# Mutating an antibody against the toxin RelE

A helix-borne tyrosine marks this site on RelE, an addiction module toxin from Campylobacterota. Beside it runs a largely hydrophobic loop carrying a glutamate. The binder was an antibody Fv, and each candidate was made by mutating the best design so far, the incumbent. All structures and binding changes here were computed from predicted interfaces, not measured.

Target: MKWKINYYHNQNNKSPVKEWLETVGHEPKAEIFKIFEMLSTYGVELGLPFVRPIENKLYEVRAKDKSGIYRVLYFAYKEKTFVMLHGFQKKTQTTPRKEIEVALKRMKEVQNG

Starting Fv: VH: QVQLQESGPGLVKPSETLSLTCTVSGFSIDTFVIHWVRQAPGKGLEWLGVIDSQGNTYYNTPFTSRLTISVDTSKNQFSLKLSSVTAADTAVYYCARIYFNAFAHWGQGTLVTVSS VL: EIVLTQSPDFQSVTPKEKVTITCRASQSVGMNVHWYQQKPDQSPKLLIKHRNELVSGIPSRFSGSGSGTDFTLTINSLEAEDAATYYCQQMYDLPLTFGQGTKLEIK

Numbering is sequential along each chain. At the start, the heavy chain covered target Y42, V44 and E45, while the light chain lay along target L48 through E55.

## Heavy-chain V33N and N101A, light-chain M91Y and D93L

Heavy-chain V33 rested against target Y42 and E45, and heavy-chain N101 against P53 and Y59. Light-chain M91 and D93 grazed target L48. With these mutations, predicted affinity fell sharply. No reliable pose emerged, so contacts could not explain the loss.

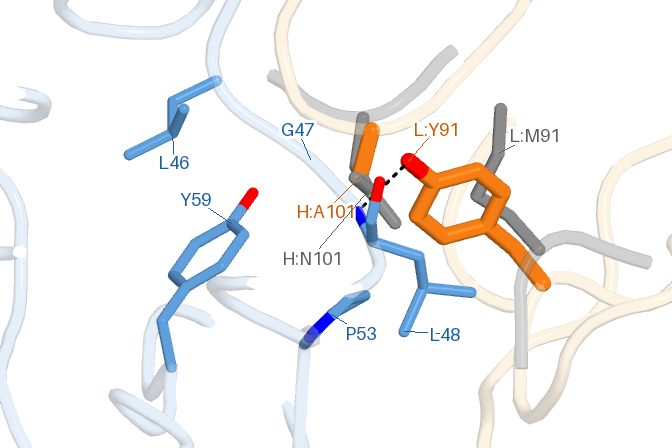
Heavy-chain N101A and light-chain M91Y near target L48, P53 and Y59, with old side chains gray, new ones orange and target residues blue. In every panel, a dashed line is a polar contact in that particular model; the text follows the consensus of the predictions, so the two can differ.

## Light-chain D93N

In CDR-L3, D93 only brushed target L48 and R52. When asparagine was introduced, modelled binding stayed about level. N93 formed a hydrogen bond to R52, perhaps merely offsetting lost charge attraction, and the incumbent stayed.

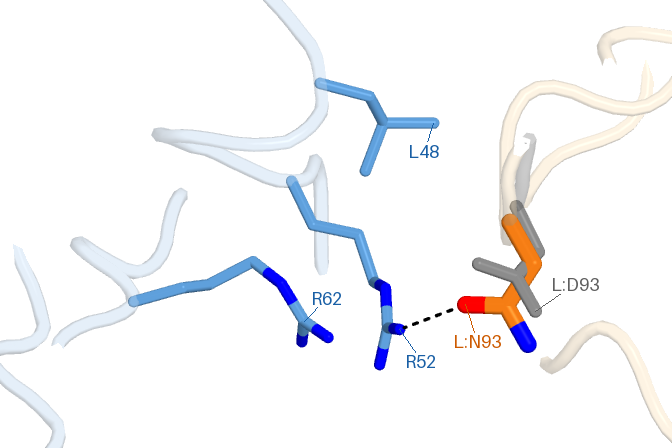
Light-chain D93N beside target L48, R52 and R62.

## Heavy-chain T31Y and N101V, light-chain Y92W and L94Y

Heavy-chain T31 and N101 touched target T41 and P53 respectively, while light-chain Y92 and L94 met target R52 and L48. According to the structural model, these mutations greatly decreased binding. The pose was uncertain, though the larger aromatics may have crowded the interface.

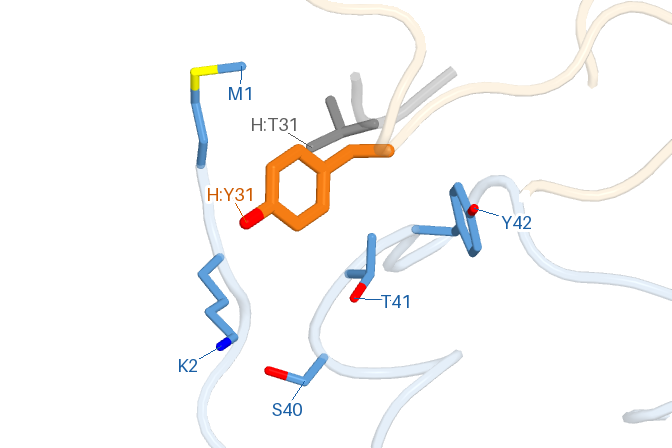
Heavy-chain T31Y, laid onto the earlier design's pose, near target S40, T41 and Y42.

## Heavy-chain V33I and N101D, light-chain N32D and N52D

Heavy-chain V33 contacted target Y42 and E45. Heavy-chain N101 and light-chain N32 both met target P53, and light-chain N52 skimmed target N56. Relative to the incumbent, predicted affinity dropped steeply. There was no dependable pose, but burying new negative charges around a proline could be costly.

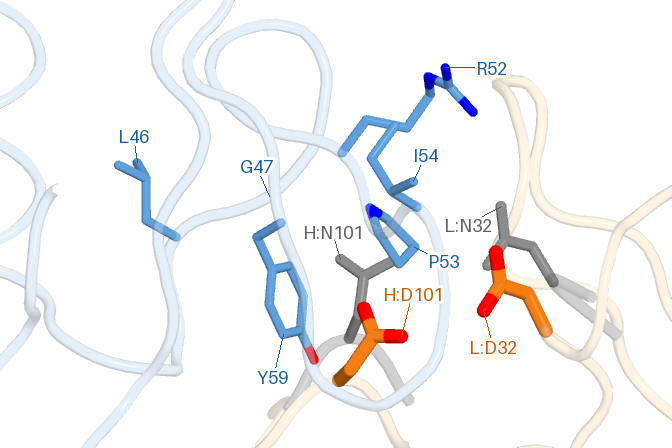
Heavy-chain N101D and light-chain N32D around target R52, P53 and Y59.

## Heavy-chain F32W, V33M and D52V, light-chain M91L

Heavy-chain V33 and D52 leaned on target Y42, which heavy-chain F32 grazed. Light-chain M91 lightly touched target L48 and P53. Through these mutations, computed affinity fell a long way.

Heavy-chain M33 shifted to target L46, giving up Y42 and a backbone hydrogen bond to E45. Light-chain Y92 also lost its bond to target R52. Methionine may have been too long for valine's niche, although it was not tested alone.

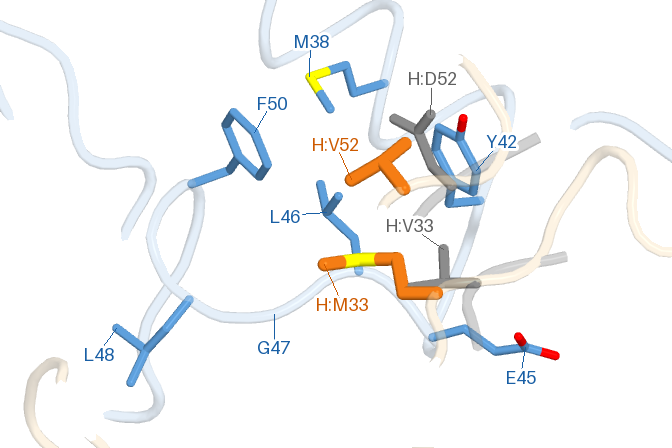
Heavy-chain V33M and D52V near target Y42, E45 and L46.

## Heavy-chain D30P, Y58V, R97Y and F100E

Heavy-chain D30 brushed target T41, Y58 touched target P49, and R97 formed a salt bridge with target E45. Heavy-chain F100 lay against target V44 and A76. Introducing the mutations gave much looser predicted binding. No trustworthy pose resulted, but removing a salt bridge and putting charge on a hydrophobic patch are plausible causes.

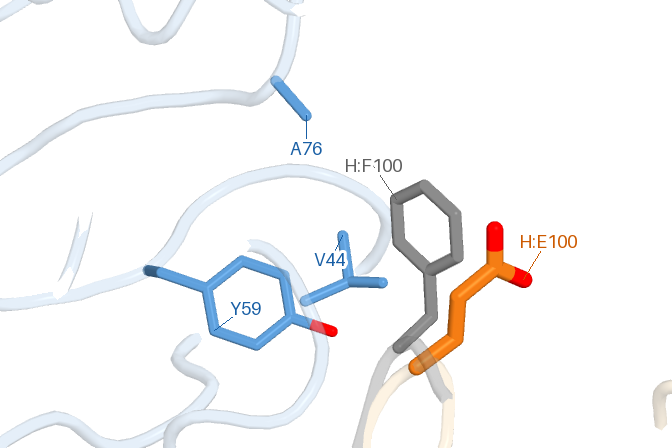
Heavy-chain F100E beside target V44, Y59 and A76.

## Heavy-chain T31L and Q54Y, light-chain Y92D and L94F

Heavy-chain T31 touched target T41, and light-chain L94 covered target L48 and P49. Heavy-chain Q54 and light-chain Y92 made backbone hydrogen bonds to target Y42 and R52 respectively. In the model, the mutations strongly decreased binding. Without a credible pose, the cause remained unclear.

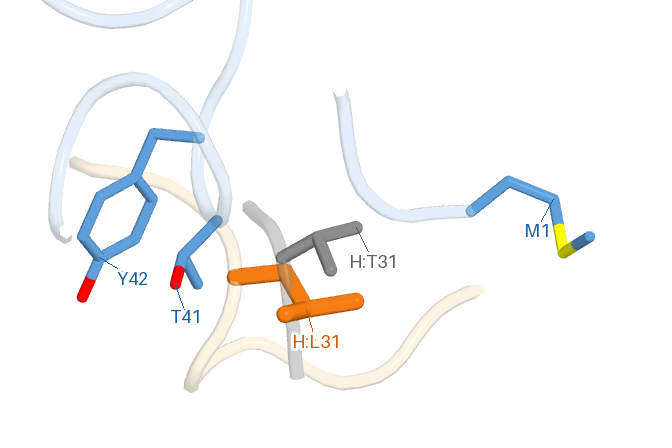
Heavy-chain T31L near target M1, T41 and Y42.

## Heavy-chain D52V

In CDR-H2, D52 held a charged side chain against target Y42. Following this mutation, predicted affinity increased over the incumbent's, and V52 was carried forward.

Valine contacted both Y42 and target F50 and made a backbone hydrogen bond to Y42. Heavy-chain N56 also reached F50, although heavy-chain T31 lost target T41 and heavy-chain S53 lost its bond to Y42. These aromatic rings probably prefer a nonpolar neighbour, which is easier to strip of water than aspartate. The same mutation had appeared in an earlier losing candidate, where its companions apparently masked the benefit.

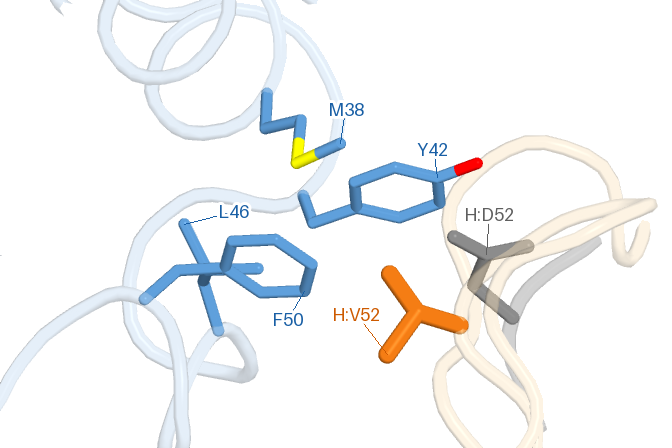
Heavy-chain D52V among target M38, Y42, L46 and F50.

## Heavy-chain S53D and N56P, light-chain N32Y and L96V

Heavy-chain S53 skimmed target Y42, and heavy-chain N56 met F50. Light-chain N32 rested on target P53, and light-chain L96 grazed L48. So modified, the binder lost much of its predicted affinity.

Light-chain Y32 hydrogen-bonded to the target backbone from P53 to E55, but heavy-chain V33 and V52 lost their backbone bonds to target E45 and Y42. Gains on one side may have unseated the other.

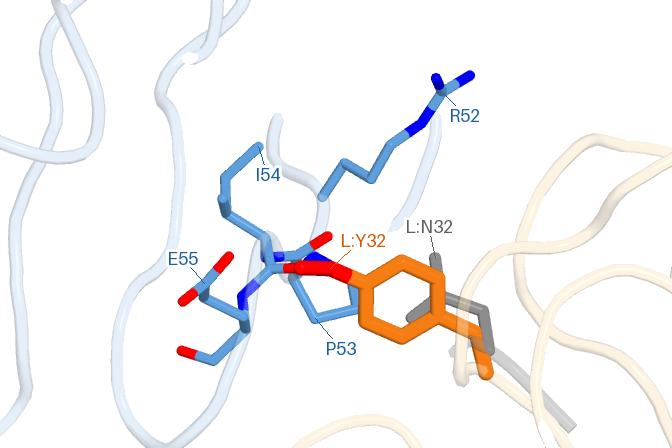
Light-chain N32Y alongside target P53, I54 and E55.

## Heavy-chain V33A

In CDR-H1, V33 sat against target Y42 and E45, with a backbone hydrogen bond to the latter. With alanine introduced, modelled binding became far looser.

A33 kept no steady contact. Heavy-chain F32 moved onto target Y42, E45 and L46, while heavy-chain V52 let go of Y42. Valine's branched side chain probably both filled space and positioned nearby residues.

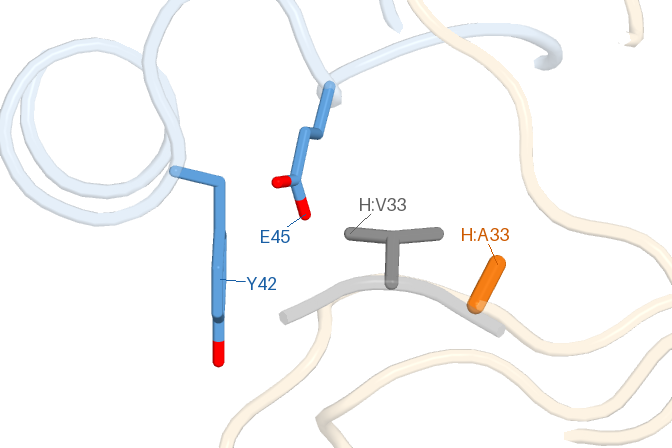
Heavy-chain V33A next to target Y42 and E45.

## Heavy-chain S53R, Y58A, R97K and I98T

Heavy-chain S53 brushed target Y42, Y58 covered target P49 and F50, and R97 and I98 engaged target E45. The structural model indicated a large decrease in binding.

Heavy-chain R53 gained a salt bridge to target E37, and K97 kept the one to E45. However, heavy-chain A58 lost touch with the target, and light-chain H50 left target P53. The added charge pairing seemingly could not repay the lost packing.

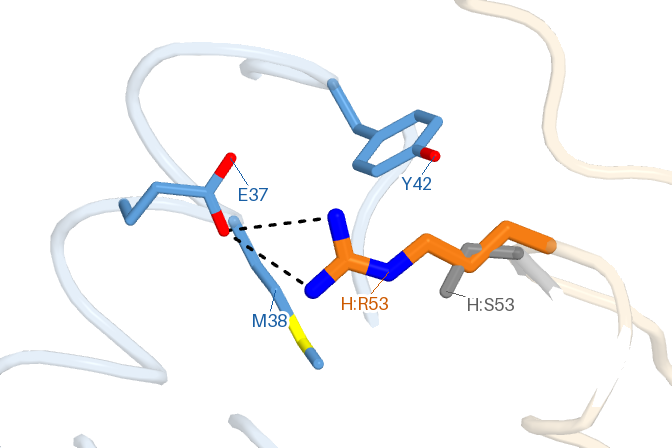
Heavy-chain S53R near target E37, M38 and Y42.

## Heavy-chain D30S, F32M and V52L, light-chain D93N

Heavy-chain D30 and F32 grazed target Y42, heavy-chain V52 contacted Y42 and F50, and light-chain D93 skimmed target L48. Against the incumbent, computed affinity increased, and all four mutations were kept.

Heavy-chain L52 retained both aromatic contacts, while the backbone bond to Y42 passed to heavy-chain Q54. Heavy-chain T31 regained target T41, and light-chain N93 bonded to target R52. Leucine may have fitted better, but no mutation can take sole credit, and D93N alone had been about neutral.

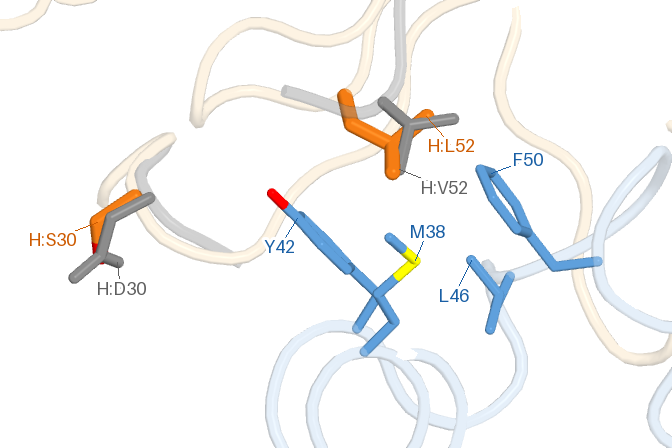
Heavy-chain V52L and D30S with target M38, Y42 and F50.

## Heavy-chain T31S

In CDR-H1, T31 leaned on target T41. Through this mutation, predicted affinity held roughly steady. Serine kept the contact, suggesting that threonine's methyl group added little. The incumbent retained T31.

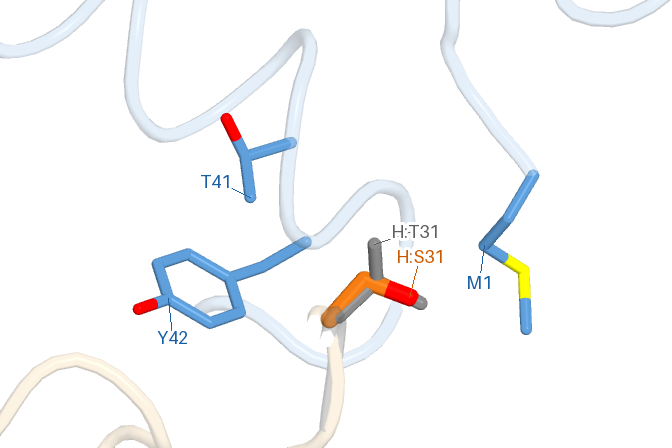
Heavy-chain T31S beside target T41 and Y42.

## Heavy-chain Q54K, Y99F and N101L, light-chain N32A

Heavy-chain Q54 bonded to target Y42, and heavy-chain Y99 brushed V44. Heavy-chain N101 and light-chain N32 touched target P53, the latter also bonding to its backbone. Introducing these mutations gave tighter predicted binding and a new incumbent.

Heavy-chain L101 nestled among target G47, V51, R52, P53 and Y59. Heavy-chain F99 met target E45, and K54 preserved the bond to Y42. Light-chain A32 gave up the bond to P53. Leucine probably suited this largely nonpolar hollow, perhaps with alanine making room, though neither was tested alone.

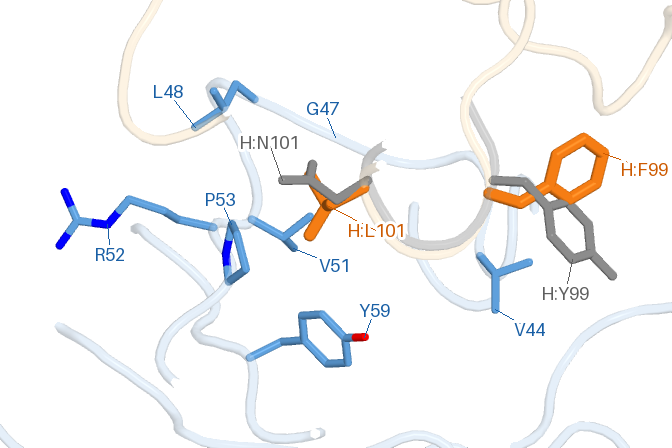
Heavy-chain N101L and Y99F near target V44, V51, P53 and Y59.

## Heavy-chain M32F, L52D, F100L and L101N

Heavy-chain M32 grazed target Y42, and L52 rested on it. Heavy-chain F100 covered target V44, Y59 and A76, while L101 filled the hollow by target P53. According to the model, these mutations greatly decreased binding, so the incumbent stood.

Heavy-chain N101 kept only P53 and Y59, and L100 lost A76. Heavy-chain D52 hydrogen-bonded to Y42, but K54 lost its own bond there. The result fits a preference for hydrophobic side chains at 52 and 101, without separating their effects.

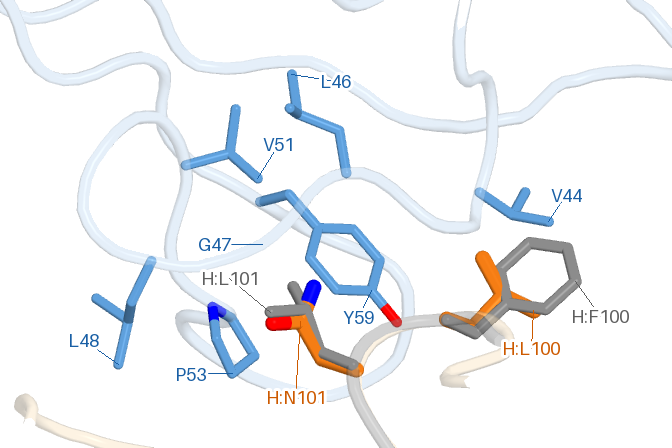
Heavy-chain L101N and F100L near target V44, P53 and Y59.

## What RelE wants from a binder

The best design carried heavy-chain D30S, F32M, D52L, Q54K, Y99F and N101L, plus light-chain N32A and D93N. It had a confidently modelled interface and was predicted to bind far better than the start.

Final Fv: VH: QVQLQESGPGLVKPSETLSLTCTVSGFSISTMVIHWVRQAPGKGLEWLGVILSKGNTYYNTPFTSRLTISVDTSKNQFSLKLSSVTAADTAVYYCARIFFLAFAHWGQGTLVTVSS VL: EIVLTQSPDFQSVTPKEKVTITCRASQSVGMAVHWYQQKPDQSPKLLIKHRNELVSGIPSRFSGSGSGTDFTLTINSLEAEDAATYYCQQMYNLPLTFGQGTKLEIK

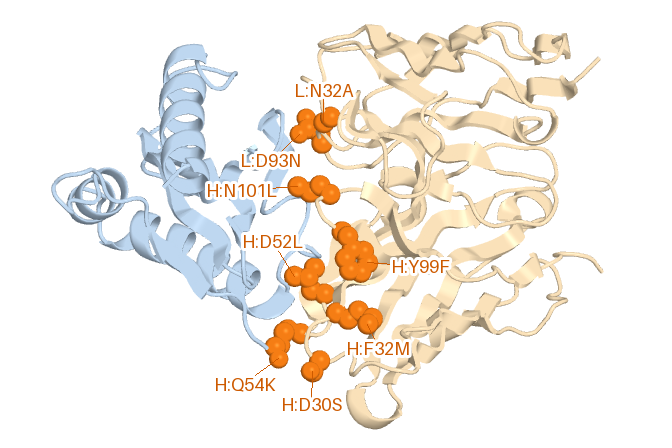
The final complex, with the target pale blue, the binder pale orange and side chains that differ from the start as orange spheres.

The predictions favor nonpolar packing around target Y42, with valine at heavy-chain 33 and valine or leucine at heavy-chain 52. Single mutations support the valines directly. Grouped mutations suggest leucine at heavy-chain 101 for the hollow by target P53, phenylalanine at heavy-chain 100 over target V44 and A76, and tyrosine at heavy-chain 58 over target P49 and F50. Every incumbent also paired heavy-chain R97 with target E45.

The predictions argue against shrinking heavy-chain V33, leaving aspartate at heavy-chain 52, or adding polar contacts at the expense of the existing packing and the backbone bonds to target Y42 and E45.